The target is an anti-sigma factor antagonist from Angustibacter sp. Root456.

Target sequence: MRPDPGVVQVTASGELDAATDELSRALDSAVAGGADRLVVDLLDVTFIDSSVVRDLVLAHRAVSERGGWVRIVYTHHLIKRVIEICGLTQVFPQYPTVAAAISRTPHHSDVNVGGSTRGGAS

Starting nanobody (VHH), numbered sequentially along the chain: QVQLVESGGGLVRTGGSLRLSCAASGSDSTIFAAKWYRQAPGLQREWIATIFLFLPNQYASSVEGRFTGSRENEETVYLYLNNLEPEDTAVYYCEVVIFSNLRSYWGQGTQVTVSS

Modelled complex:
């Protein structure tokens, strides 16, 4: 499956916090470079803190204001937990692979029963 | 240590309005997101709105257009309930996510009663 032309991918790994600024700088660079379609690949990321959440949200806001999108690829339960607690499941639906994020095919957890589309916790 | 104070509930007639308030206090109590829920007797708790620090607010379809959230400051959010109907009668809860630690904290709930 070929990525759409103009999709920018940023990939990170490990534990991410305020002391590790690689993701923050990559996101800033992608946004400043005019990315309209941004995939943030966090498959190899095991931890994110509030500074990372802030960076992702600000990138989402900047790209969305010009009509684009930011999609995050994650499967680790701690990342999922953070997204859910922050109320961001509709903003950052779970994508299990980069290919799924590009094709806008979110996680398959009972899609026909609506589990992933609304963030079913409430 | 973070504490939440919810207020603004009460009795109002159909078509009336109320303003609910959710305020965090304590050290490092900046609200990243305030999530509002309601629970009528015998029903499941229903998410109704999320007020973000950096994003546009989100609303459930059942309240969109009638309820409006706003942020007074980093520690206080409001939910304006307009054009209230008897089916809006419920206990309203605020769950806040504090920016510095991404932990959630719940208020005790405030009763809203809409009479016909």
């Amino acid at each position: 499956m070929r990525p759409d032309p103009g999709v920018v991918q940023v990939t990170a790994s490990g534990e991410l916090d305020a002391a590790t600024d690689e993701l923050s700088r990559a996101l800033d660079s992608a946004v400043a470079g005019g990315a309209d379609r941004l995939v943030v690949d966090l498959l190899d990321v095991t931890f994110i803190d509030s500074s990372v959440v802030r960076d992702l949200v600000l990138a989402h806001r900047a790209v969305s204001e010009r009509g684009g999108w930011v999609r995050i690829v994650y499967t680790h339960h701690l990342i999922k937990r953070v997204i859910e607690i922050c109320g961001l499941t509709q903003v950052f639906p779970q994508y299990p692979t980069v290919a799924a994020a590009i094709s806008r095919t979110p996680h398959h957890s009972d899609v026909n029963v609506g589990g992933s589309t609304r963030g079913g916790a409430s | 240590q973070v504490q939440l104070v919810e207020s603004g509930g009460g009795l109002v007639r159909t078509g009336g309005s109320l303003r609910l308030s959710c305020a965090a206090s304590g050290s490092d109590s900046t609200i990243f997101a305030a999530k509002w829920y309601r629970q009528a007797p015998g029903l499941q708790r229903e998410w109704i709105a999320t007020i973000f620090l950096f994003l546009p607010n989100q609303y459930a379809s059942s309240v969109e257009g009638r309820f409006t959230g706003s942020r007074e400051n980093e520690e206080t959010v409001y939910l304006y309930l307009n054009n209230l109907e008897p089916e809006d009668t419920a206990v309203y809860y605020c769950e806040v996510v504090i920016f510095s630690n991404l932990r959630s904290y719940w208020g005790q709930g405030t009763q809203v009663t809409v009479s016909s």

All structures and outcomes described here were computed, and none rests on a binding measurement.

The first variant combined V97L and F99V in the nanobody's CDR3, and the modelled interface deteriorated sharply. In the starting design, which served as the template, V97 lay against target I85 and C86, while F99 rested on target R54 and made a backbone hydrogen bond to target S50. The variant could not be placed reliably on the target. Leucine may have crowded a spot sized for valine, though the simultaneous change at 99 left the cause open.

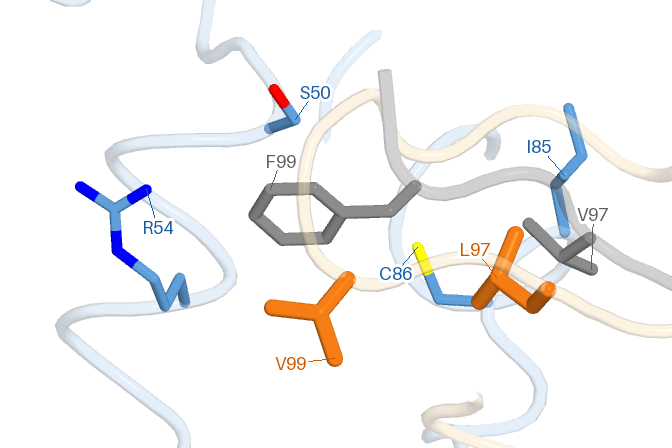
V97L and F99V near target S50, R54, I85 and C86, with old side chains in gray, new ones in orange and target residues in blue. The close-ups each come from a single predicted structure, whose polar contacts are dashed; the description keeps to bonds found in a majority of the models.

With F54I in CDR2 and L102H in CDR3, the nanobody came out far behind in the prediction. Its F54 had covered the target's helical R54, V57 and L58 and hydrogen-bonded through its backbone to target R61, and its L102 had sat against target S50 and C86. No dependable binding mode remained. Isoleucine lacks the broad face of a ring and histidine is more polar than leucine, so either could have weakened the nonpolar contact.

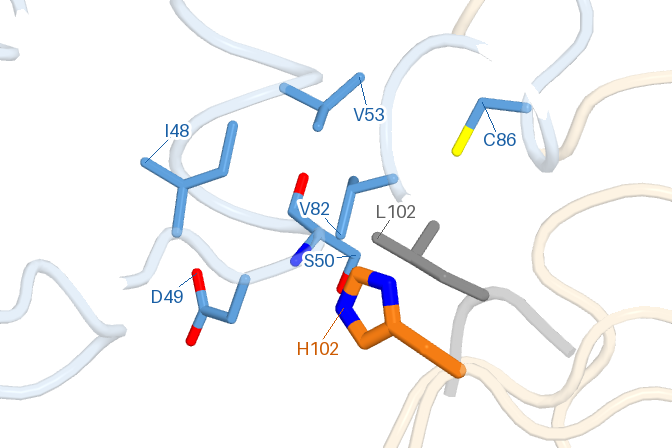
L102H among target I48, D49, S50, V53, V82 and C86.

A variant carrying F32I and S100T was a much poorer predicted binder, with no well-defined position on the target. In the template, CDR1 residue F32 reached across a hydrophobic patch formed by target V53, V57, C86 and L88, whereas S100 in CDR3 only grazed target S50. The shorter, branched isoleucine probably could not span that patch, although the threonine was not tested alone.

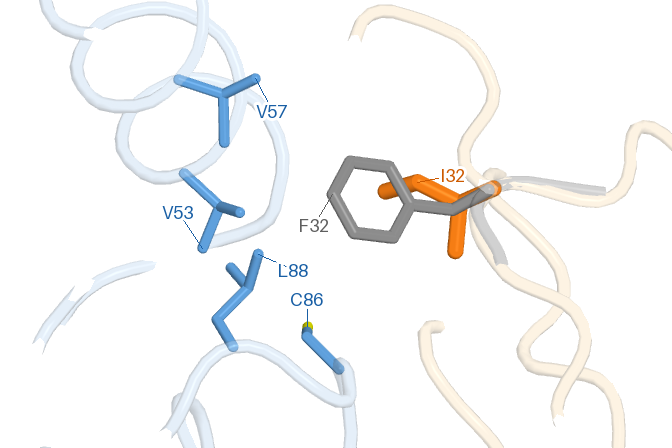
F32I beside target V53, V57, C86 and L88, with the variant overlaid on the earlier design's pose.

V97N together with S104M, both in CDR3, underperformed badly in silico. The nanobody's V97 had met target I85 and C86, and its S104 had only brushed I85. The variant's arrangement was too uncertain to assign new contacts. Asparagine is close to valine in size, but its amide needs hydrogen-bond partners, which these target side chains are poorly equipped to supply.

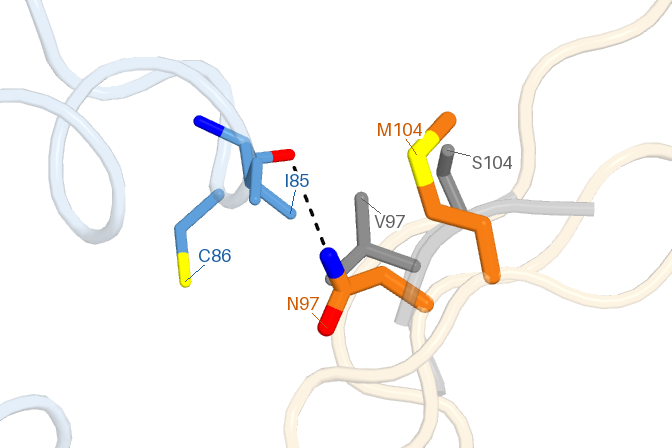
V97N and S104M next to target I85 and C86.

The modelled interface deteriorated greatly with L55R and S100D, and no trustworthy complex emerged. L55, in CDR2, had nestled against target V57 and V91, while S100 had made only marginal contact. Both mutations introduced a charge. The arginine seemed the likelier problem, since valines offer nothing to compensate a charged group for losing its surrounding water.

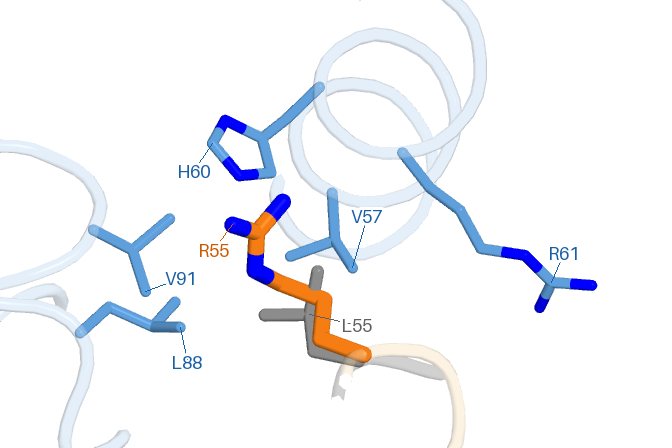
L55R near target V57, H60, R61, L88 and V91, with the variant superimposed on the earlier design's pose.

Pairing F52Y in CDR2 with F99L gave a poorer predicted binder. Like the phenylalanine before it, Y52 lay against the target's loop residues G87 and L88, and it added a hydrogen bond to the G87 backbone. L99 kept the backbone bond to target S50 but lost the contact with target R54, and the nanobody's L102 gained one with target V53. An added hydrogen bond need not be a net gain, because a hydroxyl gives up bonds to water to form it. The contacts did not show which mutation was responsible.

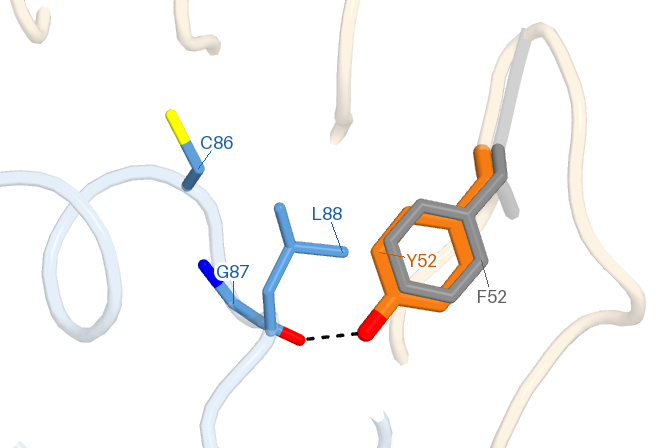
F52Y against target C86, G87 and L88.

F54L with L102G fell far behind the template in the prediction and had no reliable docking position. The ring that had lain over target R54, V57 and L58 became a smaller aliphatic group, and the side chain that had met target S50 and C86 was removed altogether. Lost nonpolar surface was a plausible cause, and glycine may also have loosened CDR3. Positions 54 and 102 had again changed together, so their effects could not be separated.

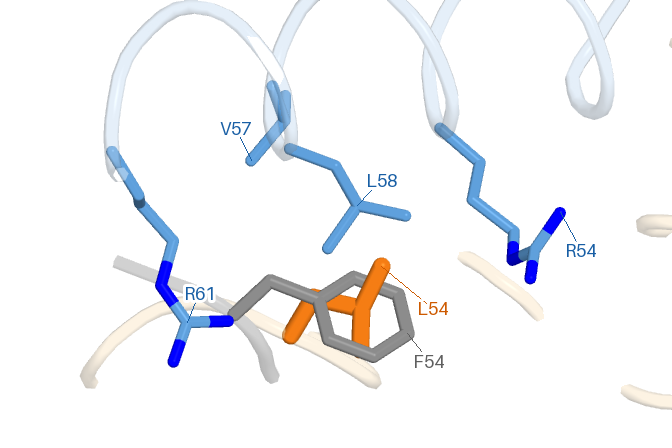
F54L alongside target R54, V57, L58 and R61.

Two CDR2 mutations, F52G and L55F, made a variant that underperformed by a wide margin in silico. The template's F52 had covered target G87 and L88, and its L55 had fitted against target V57 and V91. The model found no convincing placement for the variant. Glycine would leave the target loop uncovered, and a rigid ring at 55 might not fit where leucine did.

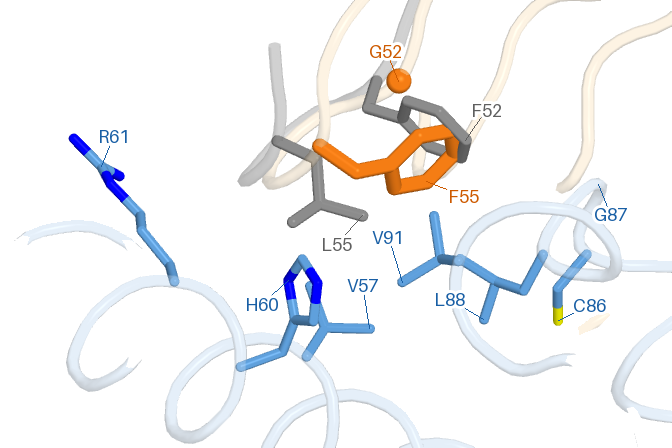
F52G and L55F with target V57, H60, R61, C86, G87, L88 and V91.

F32W and S100N left the modelled interface about as good as before. W32 kept the phenylalanine's contacts with target V53, V57, C86 and L88 and added a hydrogen bond to the C86 backbone, while N100, like serine, only skimmed target S50. In CDR2, however, F52 lost contact with target L88, F54 with target V57, and L55 with target V91. The patch apparently accepted a larger ring, perhaps at the price of nudging CDR2 away. The template was retained.

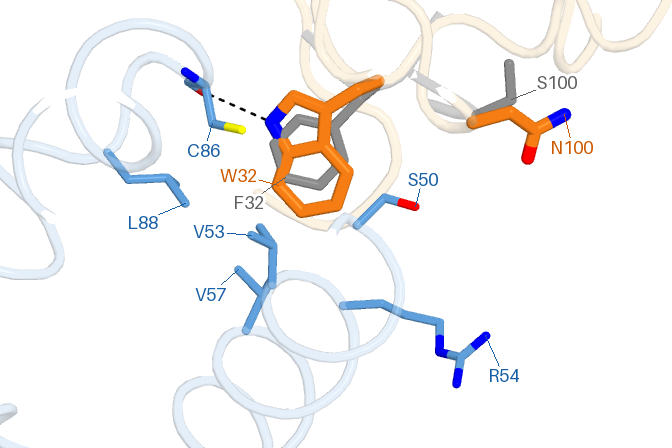
F32W and S100N near target S50, V53, R54, V57, C86 and L88.

The CDR1 pair F32L and A33F produced a far poorer predicted binder, whose position on the target was unresolved. Leucine replaced the ring over target V53, V57, C86 and L88, and a bulky phenylalanine replaced an alanine that had just reached target C86. As with isoleucine, an aliphatic residue at 32 may have covered too little of the patch, but crowding by the new F33 was also possible.

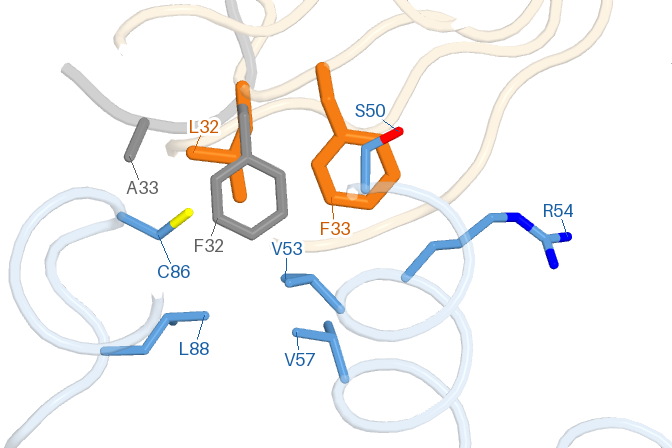
F32L and A33F among target S50, V53, R54, V57, C86 and L88.

S100R and S104N came out roughly level with the template in the prediction. Both nanobody serines had been at the fringe of the interface. R100 now made a backbone hydrogen bond to target S50, and N104 sat more firmly against target I85. These additions brought no clear benefit, suggesting that the two positions tolerated polar substitutions without contributing much. Neither mutation was carried forward.

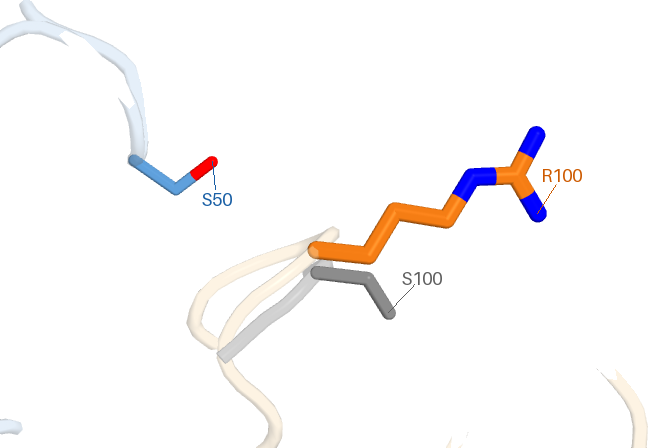
S100R beside target S50.

With F99I and S100T, the nanobody underperformed in silico. I99 lost the phenylalanine's contact with target R54 and kept only a light touch on target S50, whose hydrogen bond passed to the backbone of T100. The nanobody's L102 gained contact with target V53 while its F32 lost it. Two adjacent β-branched residues may have reshaped CDR3 enough to disturb the seating of F32.

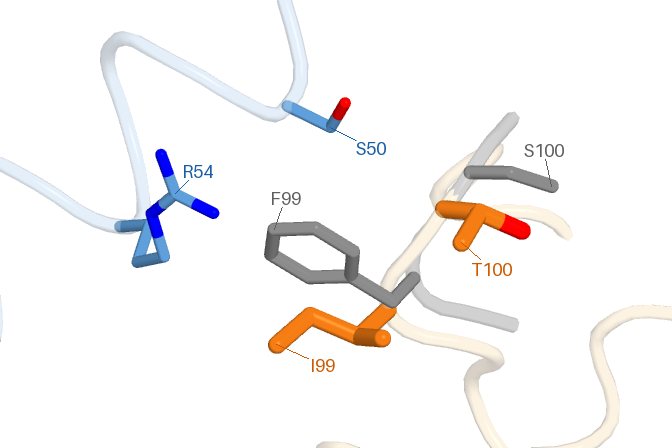
F99I and S100T near target S50 and R54.

The variant with F32R and S104Q was a far poorer predicted binder and could not be docked with any certainty. S104 had been peripheral, and the chemically similar asparagine had been tolerated there. Suspicion therefore fell mainly on R32, which would bring a positive charge onto the hydrophobic patch of target V53, V57, C86 and L88, close to the target's own positively charged R54.

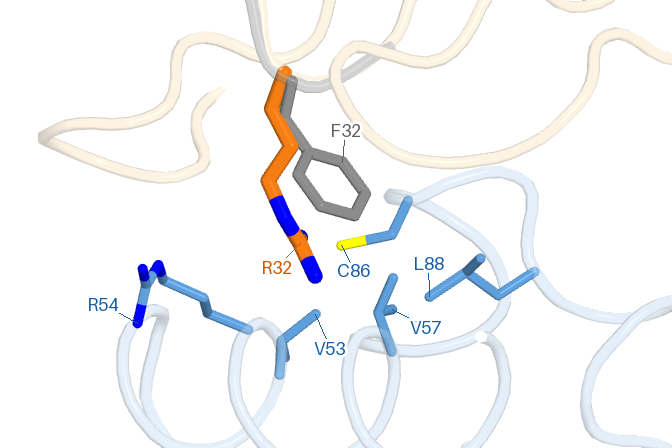
F32R near target V53, R54, V57, C86 and L88, with the variant placed on the earlier design's pose.

The modelled interface deteriorated when F99W was combined with L102P. W99 preserved both the backbone bond to target S50 and the contact with target R54. P102, however, made only glancing contacts with target S50, V82, I85 and C86, where leucine had pressed against S50 and C86. The nanobody's S100 gained a backbone bond to S50, and its F54 lost contact with target V57. Proline was probably too short to fill the leucine's space, though the tryptophan may have contributed.

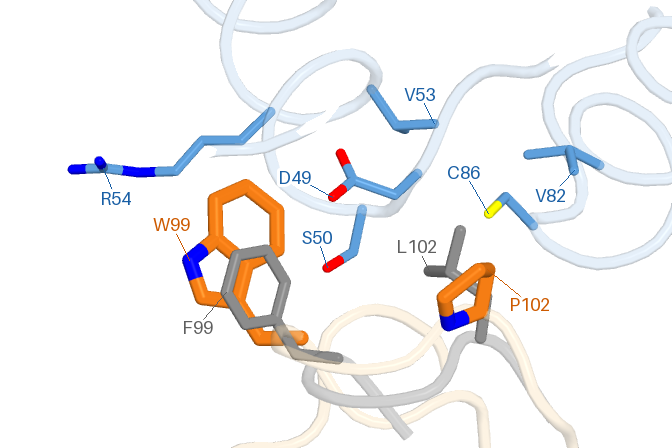
F99W and L102P with target D49, S50, V53, R54, V82 and C86.

F54Y with F99L came out ahead in the prediction and became the new template. Y54 still covered target R54, V57 and L58, but the backbone bond to target R61 was gone. L99 gave up the contact with target R54 and the bond to S50, which it now only brushed, while the nanobody's L102 gained contact with target V53. These contacts did not readily explain the improvement. F99L had come out behind when paired with F52Y on the same template, which suggested that tyrosine suited position 54 better than 52, perhaps because its hydroxyl could stay exposed near the target's arginines.

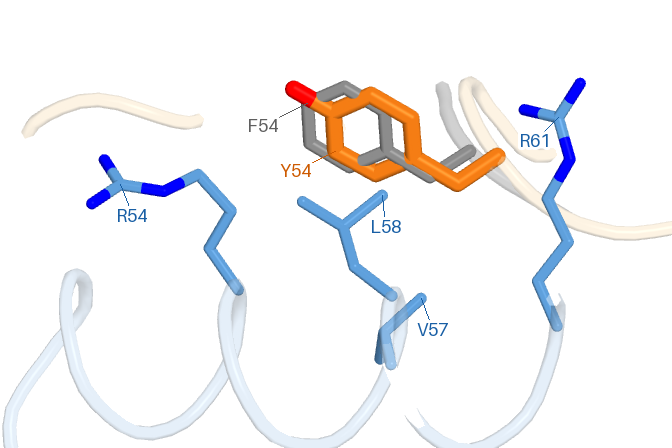
F54Y over target R54, V57, L58 and R61.

Adding S29P and Y54W to that template gave a variant that outperformed it in silico, and both mutations were carried forward. Position 29, in CDR1, had no persistent contact with the target as either serine or proline. W54 lay on target R54, V57 and L58, just as tyrosine had. The larger indole may have covered this helix surface more fully, and proline may have stiffened CDR1, but neither effect was isolated.

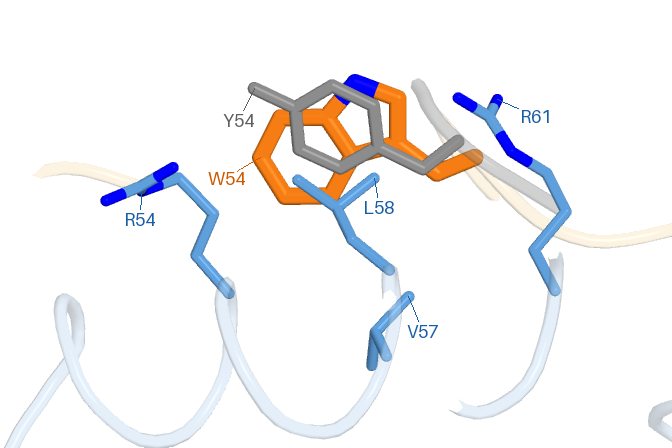
Y54W over target R54, V57, L58 and R61.

On the updated template, F52L and L55F made the modelled interface deteriorate severely, leaving no credible binding mode. The mutations exchanged the ring on target G87 and L88 with the leucine on target V57 and V91. Since the amino acid composition of CDR2 was unchanged, the result suggested that shape at each site mattered beyond overall hydrophobicity. Both variants containing L55F had also lost F52, so the blame could not be divided.

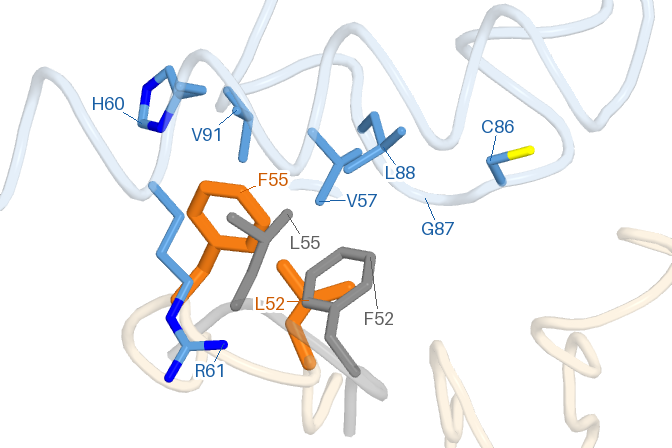
F52L and L55F with target V57, H60, R61, C86, G87, L88 and V91.

K35N and V97K together came out far behind in the prediction. K35, in CDR1, had hydrogen-bonded to the backbone of target I85 near the end of a helix, where exposed carbonyls suit a positively charged donor. V97 had lain against target I85 and C86. The variant had no dependable placement. Asparagine was probably too short to keep the bond, and lysine at 97 would put a long, charged side chain into a small nonpolar site.

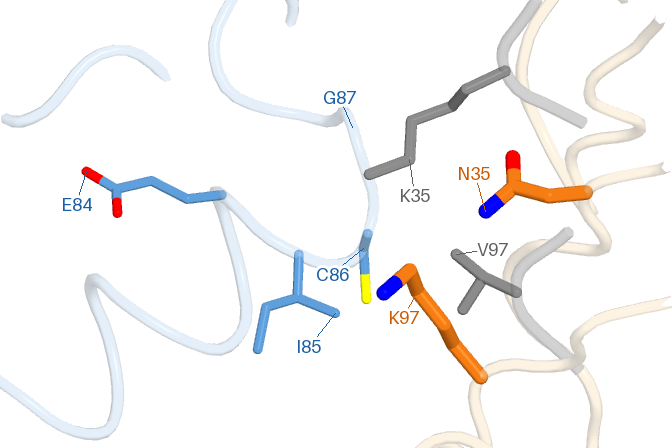
K35N and V97K near target E84, I85, C86 and G87.

A variant with L55S and L102Y underperformed heavily in silico, and its position on the target was uncertain. Serine would remove most of the nonpolar contact that L55 had made with target V57 and V91. Tyrosine would need more room than L102 had occupied beside target S50, V53 and C86. Either an underfilled site or an overfilled one could have accounted for the loss.

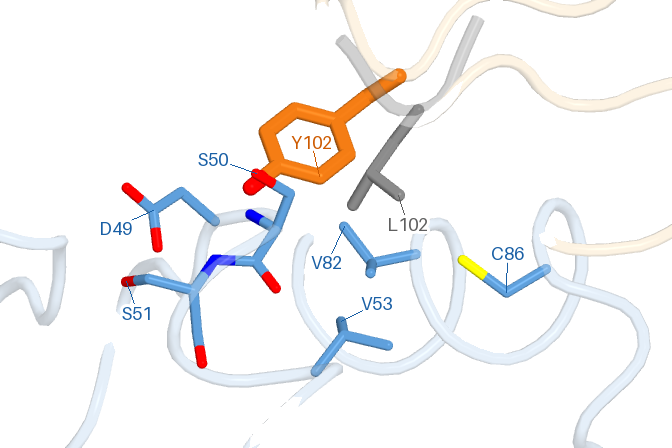
L102Y among target D49, S50, S51, V53, V82 and C86, with the variant overlaid on the earlier design's pose.

The best design overall carried S29P, F54W and F99L relative to the starting nanobody. It was a far better predicted binder than the start, although its modelled interface was only moderately confident. That interface also included a contact between the nanobody's Q58 in CDR2 and target Q90.

Final sequence: QVQLVESGGGLVRTGGSLRLSCAASGSDPTIFAAKWYRQAPGLQREWIATIFLWLPNQYASSVEGRFTGSRENEETVYLYLNNLEPEDTAVYYCEVVILSNLRSYWGQGTQVTVSS

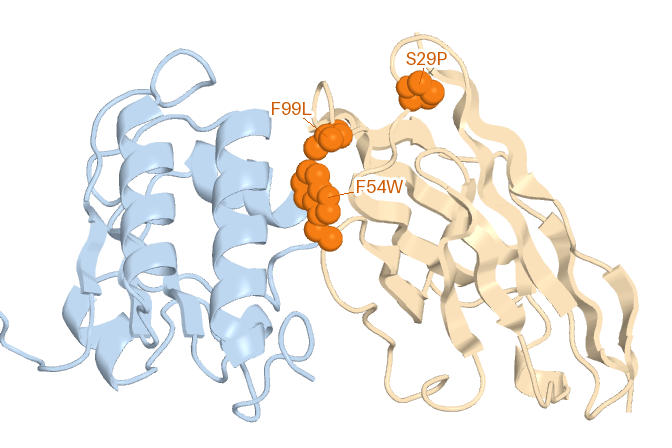
The final complex, with the target in pale blue, the nanobody in pale orange and side chains that differ from the start as orange spheres.

Because mutations always came in pairs, the preferences at individual positions remained inferences. Overall, the predictions favored close nonpolar coverage of the target's helices and adjoining loop. They favored an aromatic residue at nanobody position 32, phenylalanine or tryptophan, over target V53, V57, C86 and L88, and another at 54, with tryptophan in the best design, over target R54, V57 and L58. Around these, they favored keeping the nanobody's F52 on target G87 and L88, L55 on target V57 and V91, V97 on target I85 and C86, and L102 on target S50 and C86, with K35 donating a hydrogen bond to the target's I85 backbone.

Nanobody position 99 did not need a ring, and the peripheral positions 100 and 104 accepted some polar replacements without predicted gain. The predictions argued against charged or small polar residues on the hydrophobic contacts, aliphatic replacements for the rings at 32, 52 and 54, and changes of size at 55, 97 and 102. Extra hydrogen bonds brought no predicted advantage in the variants that gained them, so the results favored getting the shape of the nonpolar contacts to match the target first.